# Swaps in a minibinder against a bacterial DUF4157 domain-containing protein

Target sequence: MNPIIALSVFLIGNGIIIPPYEHEFDLWDKTCQMVQEVYPCGEIKKPEIKDLSPEESLKYDGRYYGGDIIYINPAVTGGRLARAVFHEYIHYIQYAVGELELPGPLMQICWAEEQASAFTDVFIKEVLHGPANLIMGKGWWVDYPDCYFFYKPRIILIE

Starting binder: GRELRRLLREIRRKLREQRRLLARYERGEVSDEEVEDLLMEIARILRRAQNILGDDPEDRREYEELLEINKEMFSRYTELAFEKAR

Predicted structure:
């Protein structure tokens, strides 16, 4: 079993507003609803959520290190919280279905983050009604700049 | 200018090499590491070209074409890697 390279969602940029998530229901069920065409989420056990360390919370809204725990910045609330939890849930699902058991670090990092970013953009757009695609495209390349040369740009519909 | 066109020619040559390497990878003749090493090498040259890319529309079009081909090579690599993992 290959070790998991830490995956993450970075702090949201200045001036970007994600509306609060109005419903008090389990984000796990909503995440599974959204990805059910791709992943057998009904067969996957919900992970635990723990607080991200103070040091890492200076840089990330969430992180995933493998296993059945996701780590979330304890200072984030509302739409930022929903975005972070959703994004790390996707990484957990990727792990659970074996998509993170790939041999090369380039594929694990760049493919896994590109896939999670694509789902997160849909979640932000369709569920949170926030700005599409801009946030993830700017943020996650900071630690993985070479991934820019491997992922395909997404079309942003901004009106 | 002249350095940019040299880099673009080098990228195109290495992308042809990458396509052949992916065919060998599909046949089990080379490792994942060998494929990823060339992907990274091409990415470094793409970065160098990007840093000196000017406003010439023909140069921009060629650069963007090569960048897209490189992304297709990564996409093909991921497809093959998933098939092997099954």
């Amino acid at each position: 079993m290959n070790p998991i390279i830490a995956l993450s969602v970075f702090l949201i940029g200045n001036g970007i507003i994600i509306p609060p998530y109005e419903h008090e229901f389990d984000l796990w069920d909503k995440t599974c609803q959204m990805v059910q065409e791709v992943y057998p989420c009904g067969e996957i056990k919900k992970p635990e959520i723990k607080d991200l360390s103070p040091e890492e919370s200076l840089k990330y809204d969430g992180r995933y290190y493998g296993g059945d725990i996701i780590y979330i910045n304890p200072a984030v609330t509302g739409g930022r919280l929903a975005r972070a939890v959703f994004h790390e849930y996707i990484h957990y699902i990727q792990y659970a279905v074996g998509e993170l058991e790939l041999p090369g670090p380039l594929m694990q990092i760049c493919w896994a983050e590109e896939q999670a970013s694509a789902f997160t953009d849909v979640f932000i757009k369709e569920v949170l009604h926030g700005p599409a695609n801009l946030i993830m495209g700017k943020g996650w390349w900071v630690d993985y700049p070479d991934c820019y040369f491997f992922y395909k740009p997404r079309i942003i519909l901004i009106e | 200018g002249r350095e940019l066109r040299r880099l673009l020619r080098e990228i195109r040559r290495k992308l042809r090499e990458q396509r052949r390497l992916l065919a060998r990878y599909e046949r089990g003749e080379v490792s994942d590491e060998e494929v990823e090493d060339l992907l990274m090498e091409i990415a470094r040259i793409l970065r160098r070209a990007q840093n000196i890319l000017g406003d010439d529309p023909e140069d921009r079009r060629e650069y963007e074409e090569l960048l897209e081909i490189n992304k297709e090579m990564f996409s093909r690599y991921t497809e093959l890697a998933f098939e092997k993992a099954r």

All structures and outcomes here are computed predictions, and none comes from a binding measurement.

## Mutant 1: E68M, F74I, A81W

In the starting binder, Glu68 forms a salt bridge with target Lys152, Phe74 rests against target Leu106, Met107, Cys110 and Phe150, and Ala81 touches Met107. Predicted affinity for this mutant drops sharply, so the starting design stays. No reliable pose emerges. Losing the aromatic ring may matter, but the swaps cannot be separated.

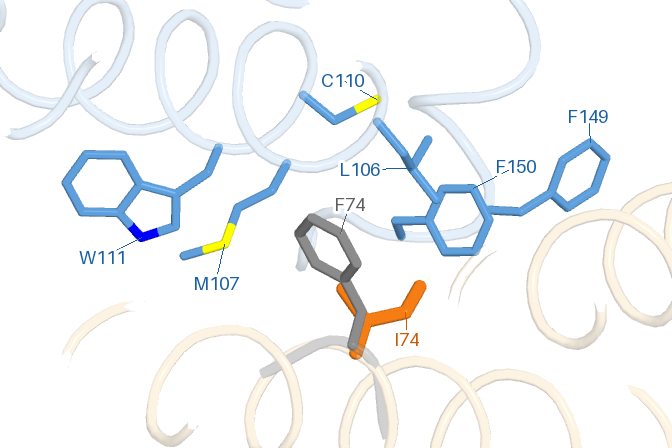
F74I overlaid on the earlier pose, with the old side chain gray, the new one orange and target residues, including Leu106 and Phe150, blue. Dashes in these pictures mark polar contacts in a single prediction; only those that persist from model to model count as bonds in the text.

## Mutant 2: R47K

Binder Arg47 makes a salt bridge with target Asp146 and lies against Phe149. With R47K introduced, the computed verdict is essentially no change, and the swap is not kept. Lysine retains the Phe149 contact without the salt bridge, suggesting that this charge pair adds little.

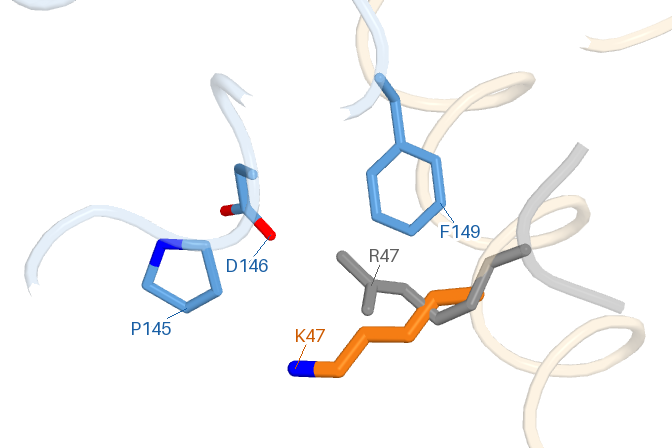
R47K beside target Pro145, Asp146 and Phe149.

## Mutant 3: L39F, K71Q, A85R

Binder Leu39 touches target Leu106 and Phe150. Lys71 runs along target Phe149 through Lys152, hydrogen bonding to the Tyr151 backbone, while Ala85 has no lasting contact. Calculations indicate that these swaps strongly favor complex formation, making this the best design so far.

Phe39 keeps leucine's partners, Gln71 keeps the backbone bond, and Arg85 adds hydrogen bonds to the backbone of target Gly98 and Glu101. A larger hydrophobic surface and a new polar anchor may both help, though neither is tested alone.

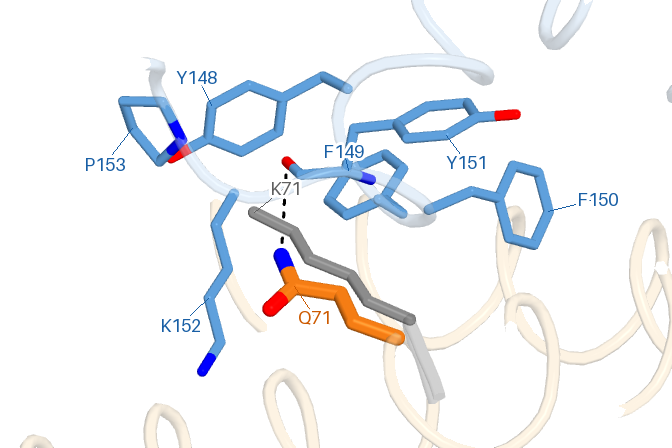
K71Q beside target residues Tyr148 through Pro153.

## Mutant 4: E36A, L67Y, Q71H

Binder Glu36 touches target Gly104 and Leu106 and bonds to the latter's backbone. Leu67 meets target Phe149, and Gln71 lines Phe150 through Lys152. The takeaway is that modelled binding deteriorates badly, and the mutant is dropped. Its placement is uncertain, but alanine cannot supply glutamate's hydrogen bond, which is one possible cause.

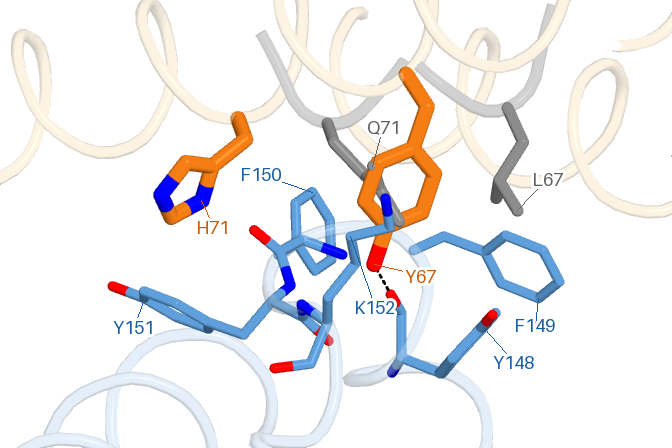
Q71H and L67Y near target Tyr148 through Lys152.

## Mutant 5: L46F, N70D, F74D

Binder Leu46 touches target Phe149, Asn70 bonds to that residue's backbone and touches Phe150, and Phe74 meets target Leu106, Phe150 and Tyr151. In the best design so far, these swaps seem highly unfavorable to predicted binding and are discarded. No dependable complex is found. Burying aspartate's charge in a hydrophobic patch is a plausible penalty.

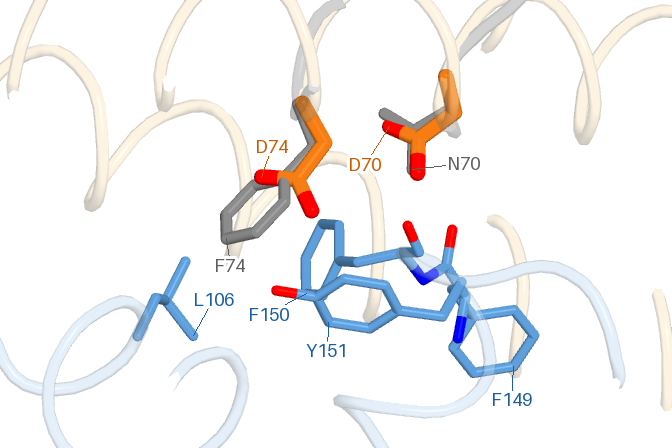
F74D and N70D overlaid on the earlier pose, near target Leu106, Phe149, Phe150 and Tyr151.

## Mutant 6: D32A

Asp32, on the binder's second helix, sits against target Pro103. Predicted affinity for D32A goes up, and the swap is carried forward. Alanine keeps the same contact, while binder Gln50 slips away from target Phe149. A methyl group probably suits the nonpolar proline ring better than a carboxylate, which prefers water.

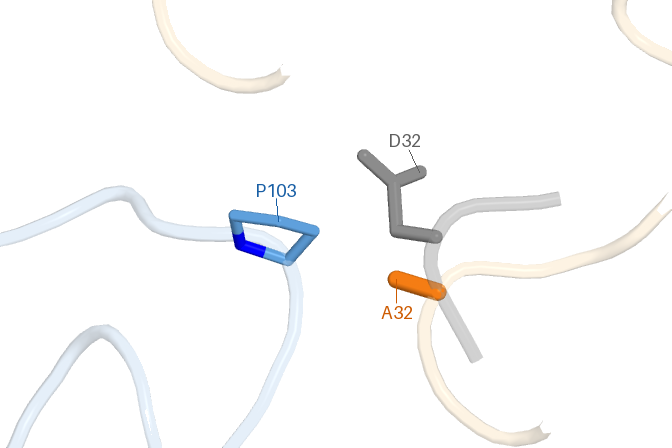
D32A next to target Pro103.

## Mutant 7: Y77R, F82M, R86M

Binder Tyr77 touches target Met107, Phe82 covers target Leu102, Met107 and Trp111, and Arg86 has no stable partner. With these swaps, the computed verdict is severe impairment, so none is kept.

Met82 reaches only Trp111, and neither Arg77 nor Met86 holds a contact. The binder shifts, and its Glu36 loses the bond to target Leu106. Giving up the broad ring of Phe82 may loosen this end of the interface.

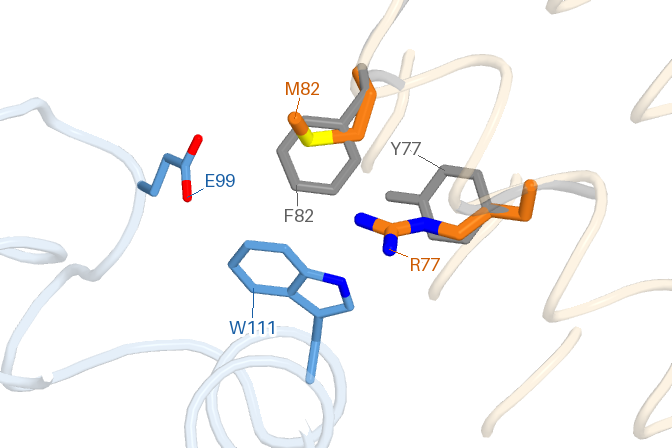
F82M and Y77R near target Glu99 and Trp111, with the old binder overlaid on the new pose.

## Mutant 8: E36W

Binder Glu36 hydrogen bonds to the backbone of target Leu106 and Met107. Calculations indicate that E36W strongly disfavors complex formation, so glutamate stays. Tryptophan lies against target Leu106, Met107 and Phe150 but loses those bonds. The carboxylate likely caps exposed backbone NH groups at the start of a target helix, a role that hydrophobic bulk cannot fill.

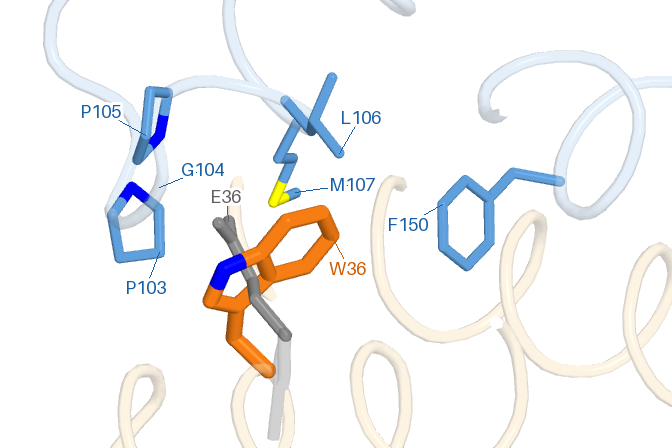
E36W beside target Pro103 through Met107 and Phe150.

## Mutant 9: N70Y, Q71V, F74M

On the binder's third helix, Asn70 and Gln71 bond to the backbone of target Phe149 and Tyr151, respectively, while Phe74 meets Leu106, Phe150 and Tyr151. The upshot is that predicted binding deteriorates greatly, and the swaps are set aside. The model finds no trustworthy pose. Flexible methionine may replace the flat ring poorly, although either other swap could contribute.

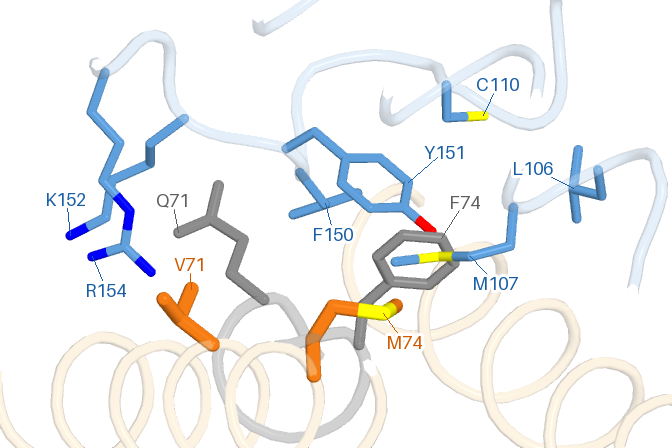
Q71V and F74M near target Leu106, Phe150, Tyr151 and Lys152.

## Mutant 10: Q71E, F74V, R86S

Binder Gln71 and Phe74 share target Phe150 and Tyr151, while Arg86 lacks a regular partner. This combination appears very unfavorable to modelled binding and is not retained. New contacts cannot be assigned, but valine may be too short to fill the space phenylalanine leaves.

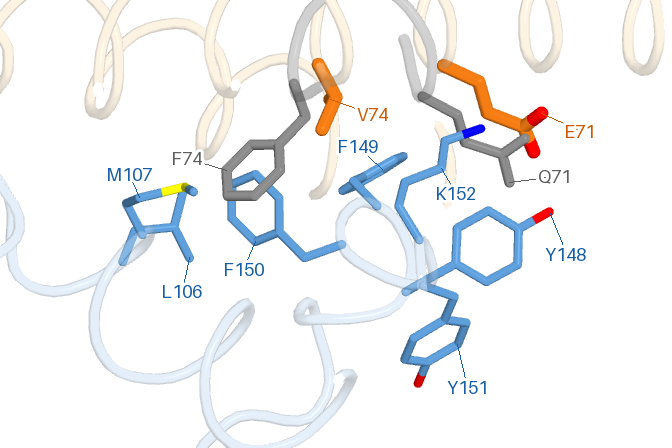
F74V and Q71E near target Leu106, Met107 and Tyr148 through Lys152.

## Mutant 11: L4I, Q50M, Q71M

Binder Leu4 has no persistent target contact, Gln50 grazes target Tyr148 and Phe149, and Gln71 bonds to the Tyr151 backbone. Predicted affinity stays about the same, leaving the best design so far in place.

Ile4 remains unengaged, Met50 settles against Tyr148 and Phe149, and Met71 keeps glutamine's neighbors without its hydrogen bond. Binder Arg47 gains a bond to the backbone of target Pro145. Either the Tyr151 bond matters little or the gains offset it.

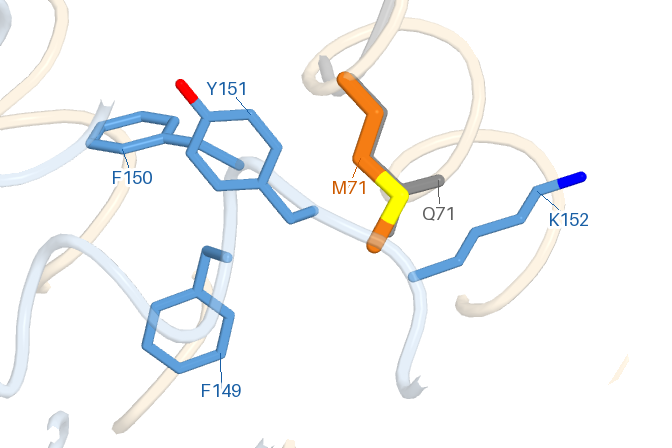
Q71M alongside target Phe149 through Lys152.

## Mutant 12: E36Q, E68D, A81Q

Binder Glu36 holds the backbone of target Leu106 and Met107, Glu68 pairs with target Lys152, and Ala81 touches Pro103 and Met107. Once these swaps are introduced, the predicted verdict is heavy impairment, and they are rejected.

The binder moves, and Gln36 touches Met107 without the backbone bonds. Asp68 preserves the salt bridge, and Gln81 bonds to target Trp111. The result fits a need for the carboxylate at 36, though added bulk at 81 could also drive the shift.

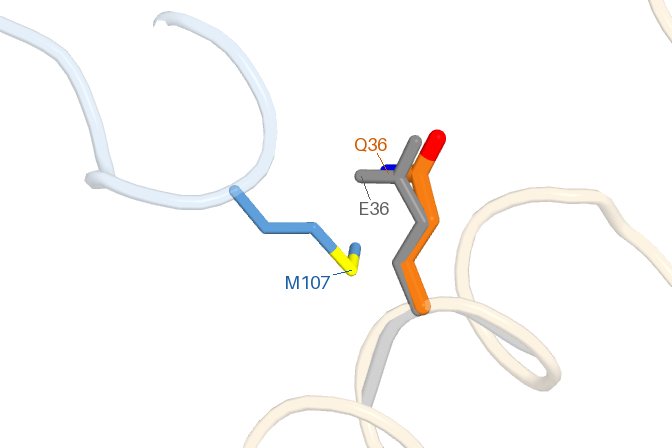
E36Q beside target Met107, with the old binder overlaid on the new pose.

## Mutant 13: L46G, E68H, F74L

Binder Leu46 touches target Phe149, Glu68 pairs with Lys152, and Phe74 sits among target Leu106, Phe150 and Tyr151. Calculations show these swaps strongly disfavoring the complex, so they are dropped. No convincing pose is available to explain why. Glycine may destabilize the helix, and leucine lacks an aromatic face.

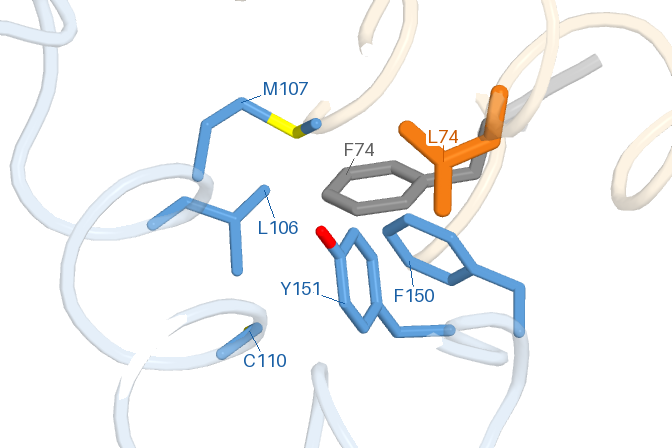
F74L among target Leu106, Met107, Cys110, Phe150 and Tyr151.

## Mutant 14: F39K, Q71Y, T78V

Binder Phe39 leans on target Phe150, Gln71 lines Phe150 through Lys152, and Thr78 touches target Met107 and Trp111. The takeaway is that computed binding deteriorates steeply, and nothing is carried forward. The binder cannot be placed reliably. Putting charged lysine against Phe150 is one suspect, and crowding by Tyr71 is another.

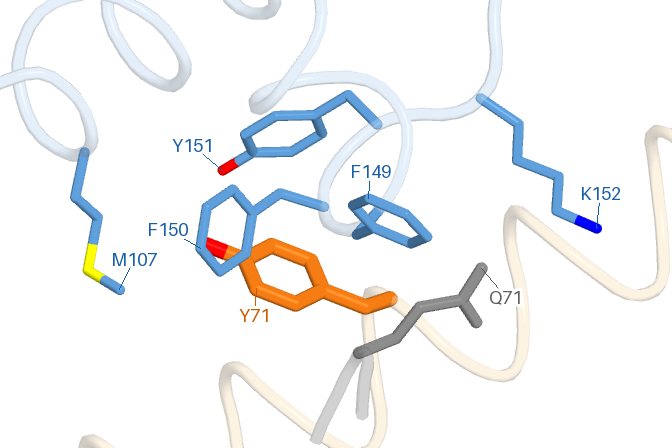
Q71Y near target Met107 and Phe149 through Lys152.

## Mutant 15: R47K, N70V, Y77A

Binder Arg47 pairs with target Asp146 and touches Phe149, Asn70 bonds to the Phe149 backbone, and Tyr77 rests on target Met107. Placed in the best design so far, these swaps seem favorable to predicted binding, and they are kept.

Lys47 retains only Phe149, Val70 meets target Phe150, and Ala77 just brushes Met107. Binder Phe74 now reaches target Cys110, while Gln71 loses its backbone bond. Since R47K alone is neutral in the starting design, the gain may come from nonpolar packing at 70, reduced bulk at 77, or both.

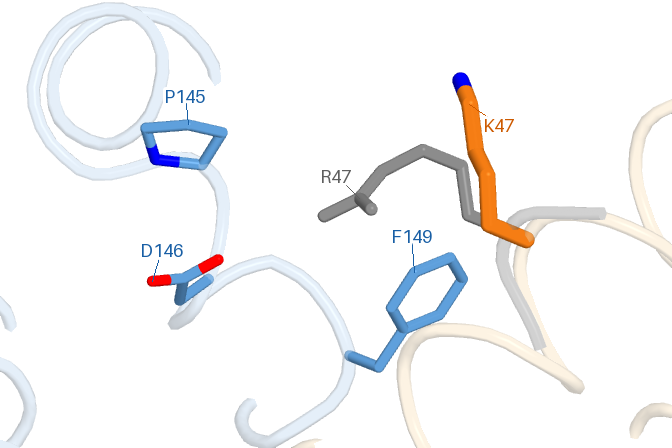
R47K with target Pro145, Asp146 and Phe149.

## The resulting design

Mutant 15 is the overall best and is predicted to bind far better than the start. It carries D32A, L39F, R47K, N70V, K71Q, Y77A and A85R.

Final sequence: GRELRRLLREIRRKLREQRRLLARYERGEVSAEEVEDLFMEIARILKRAQNILGDDPEDRREYEELLEIVQEMFSRATELAFEKRR

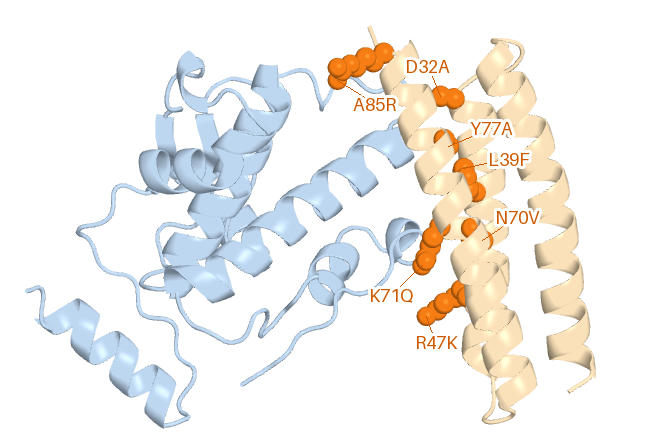
The whole final complex, with the target pale blue, the binder pale orange and side chains that differ from the start as orange spheres.

## What this target wants from a binder

The predictions favor a largely hydrophobic face on the binder's second and third helices, covering target Leu106, Met107, Trp111, Phe149 and Phe150. Binder Phe39, Phe74 and Phe82 supply aromatic rings, supported by aliphatic Leu46, Leu67 and Val70. Every mutant replacing Phe74 fares far worse, even with another hydrophobic residue, although each also carries other swaps.

The main polar anchor appears to be binder Glu36, bonded to the backbone of target Leu106 and Met107. Alanine is preferred over aspartate at binder position 32, beside target Pro103. Binder Arg85, reaching the backbone of target Gly98, belongs to a favorable combination but is never tested alone.

The salt bridge at binder position 47, the hydrogen bonds from 70 and 71, and the ring at 77 all appear dispensable. The predictions argue against trading Glu36 for bulk and, less directly, against removing the rings at 74 and 82 or placing charges at 39 and 74.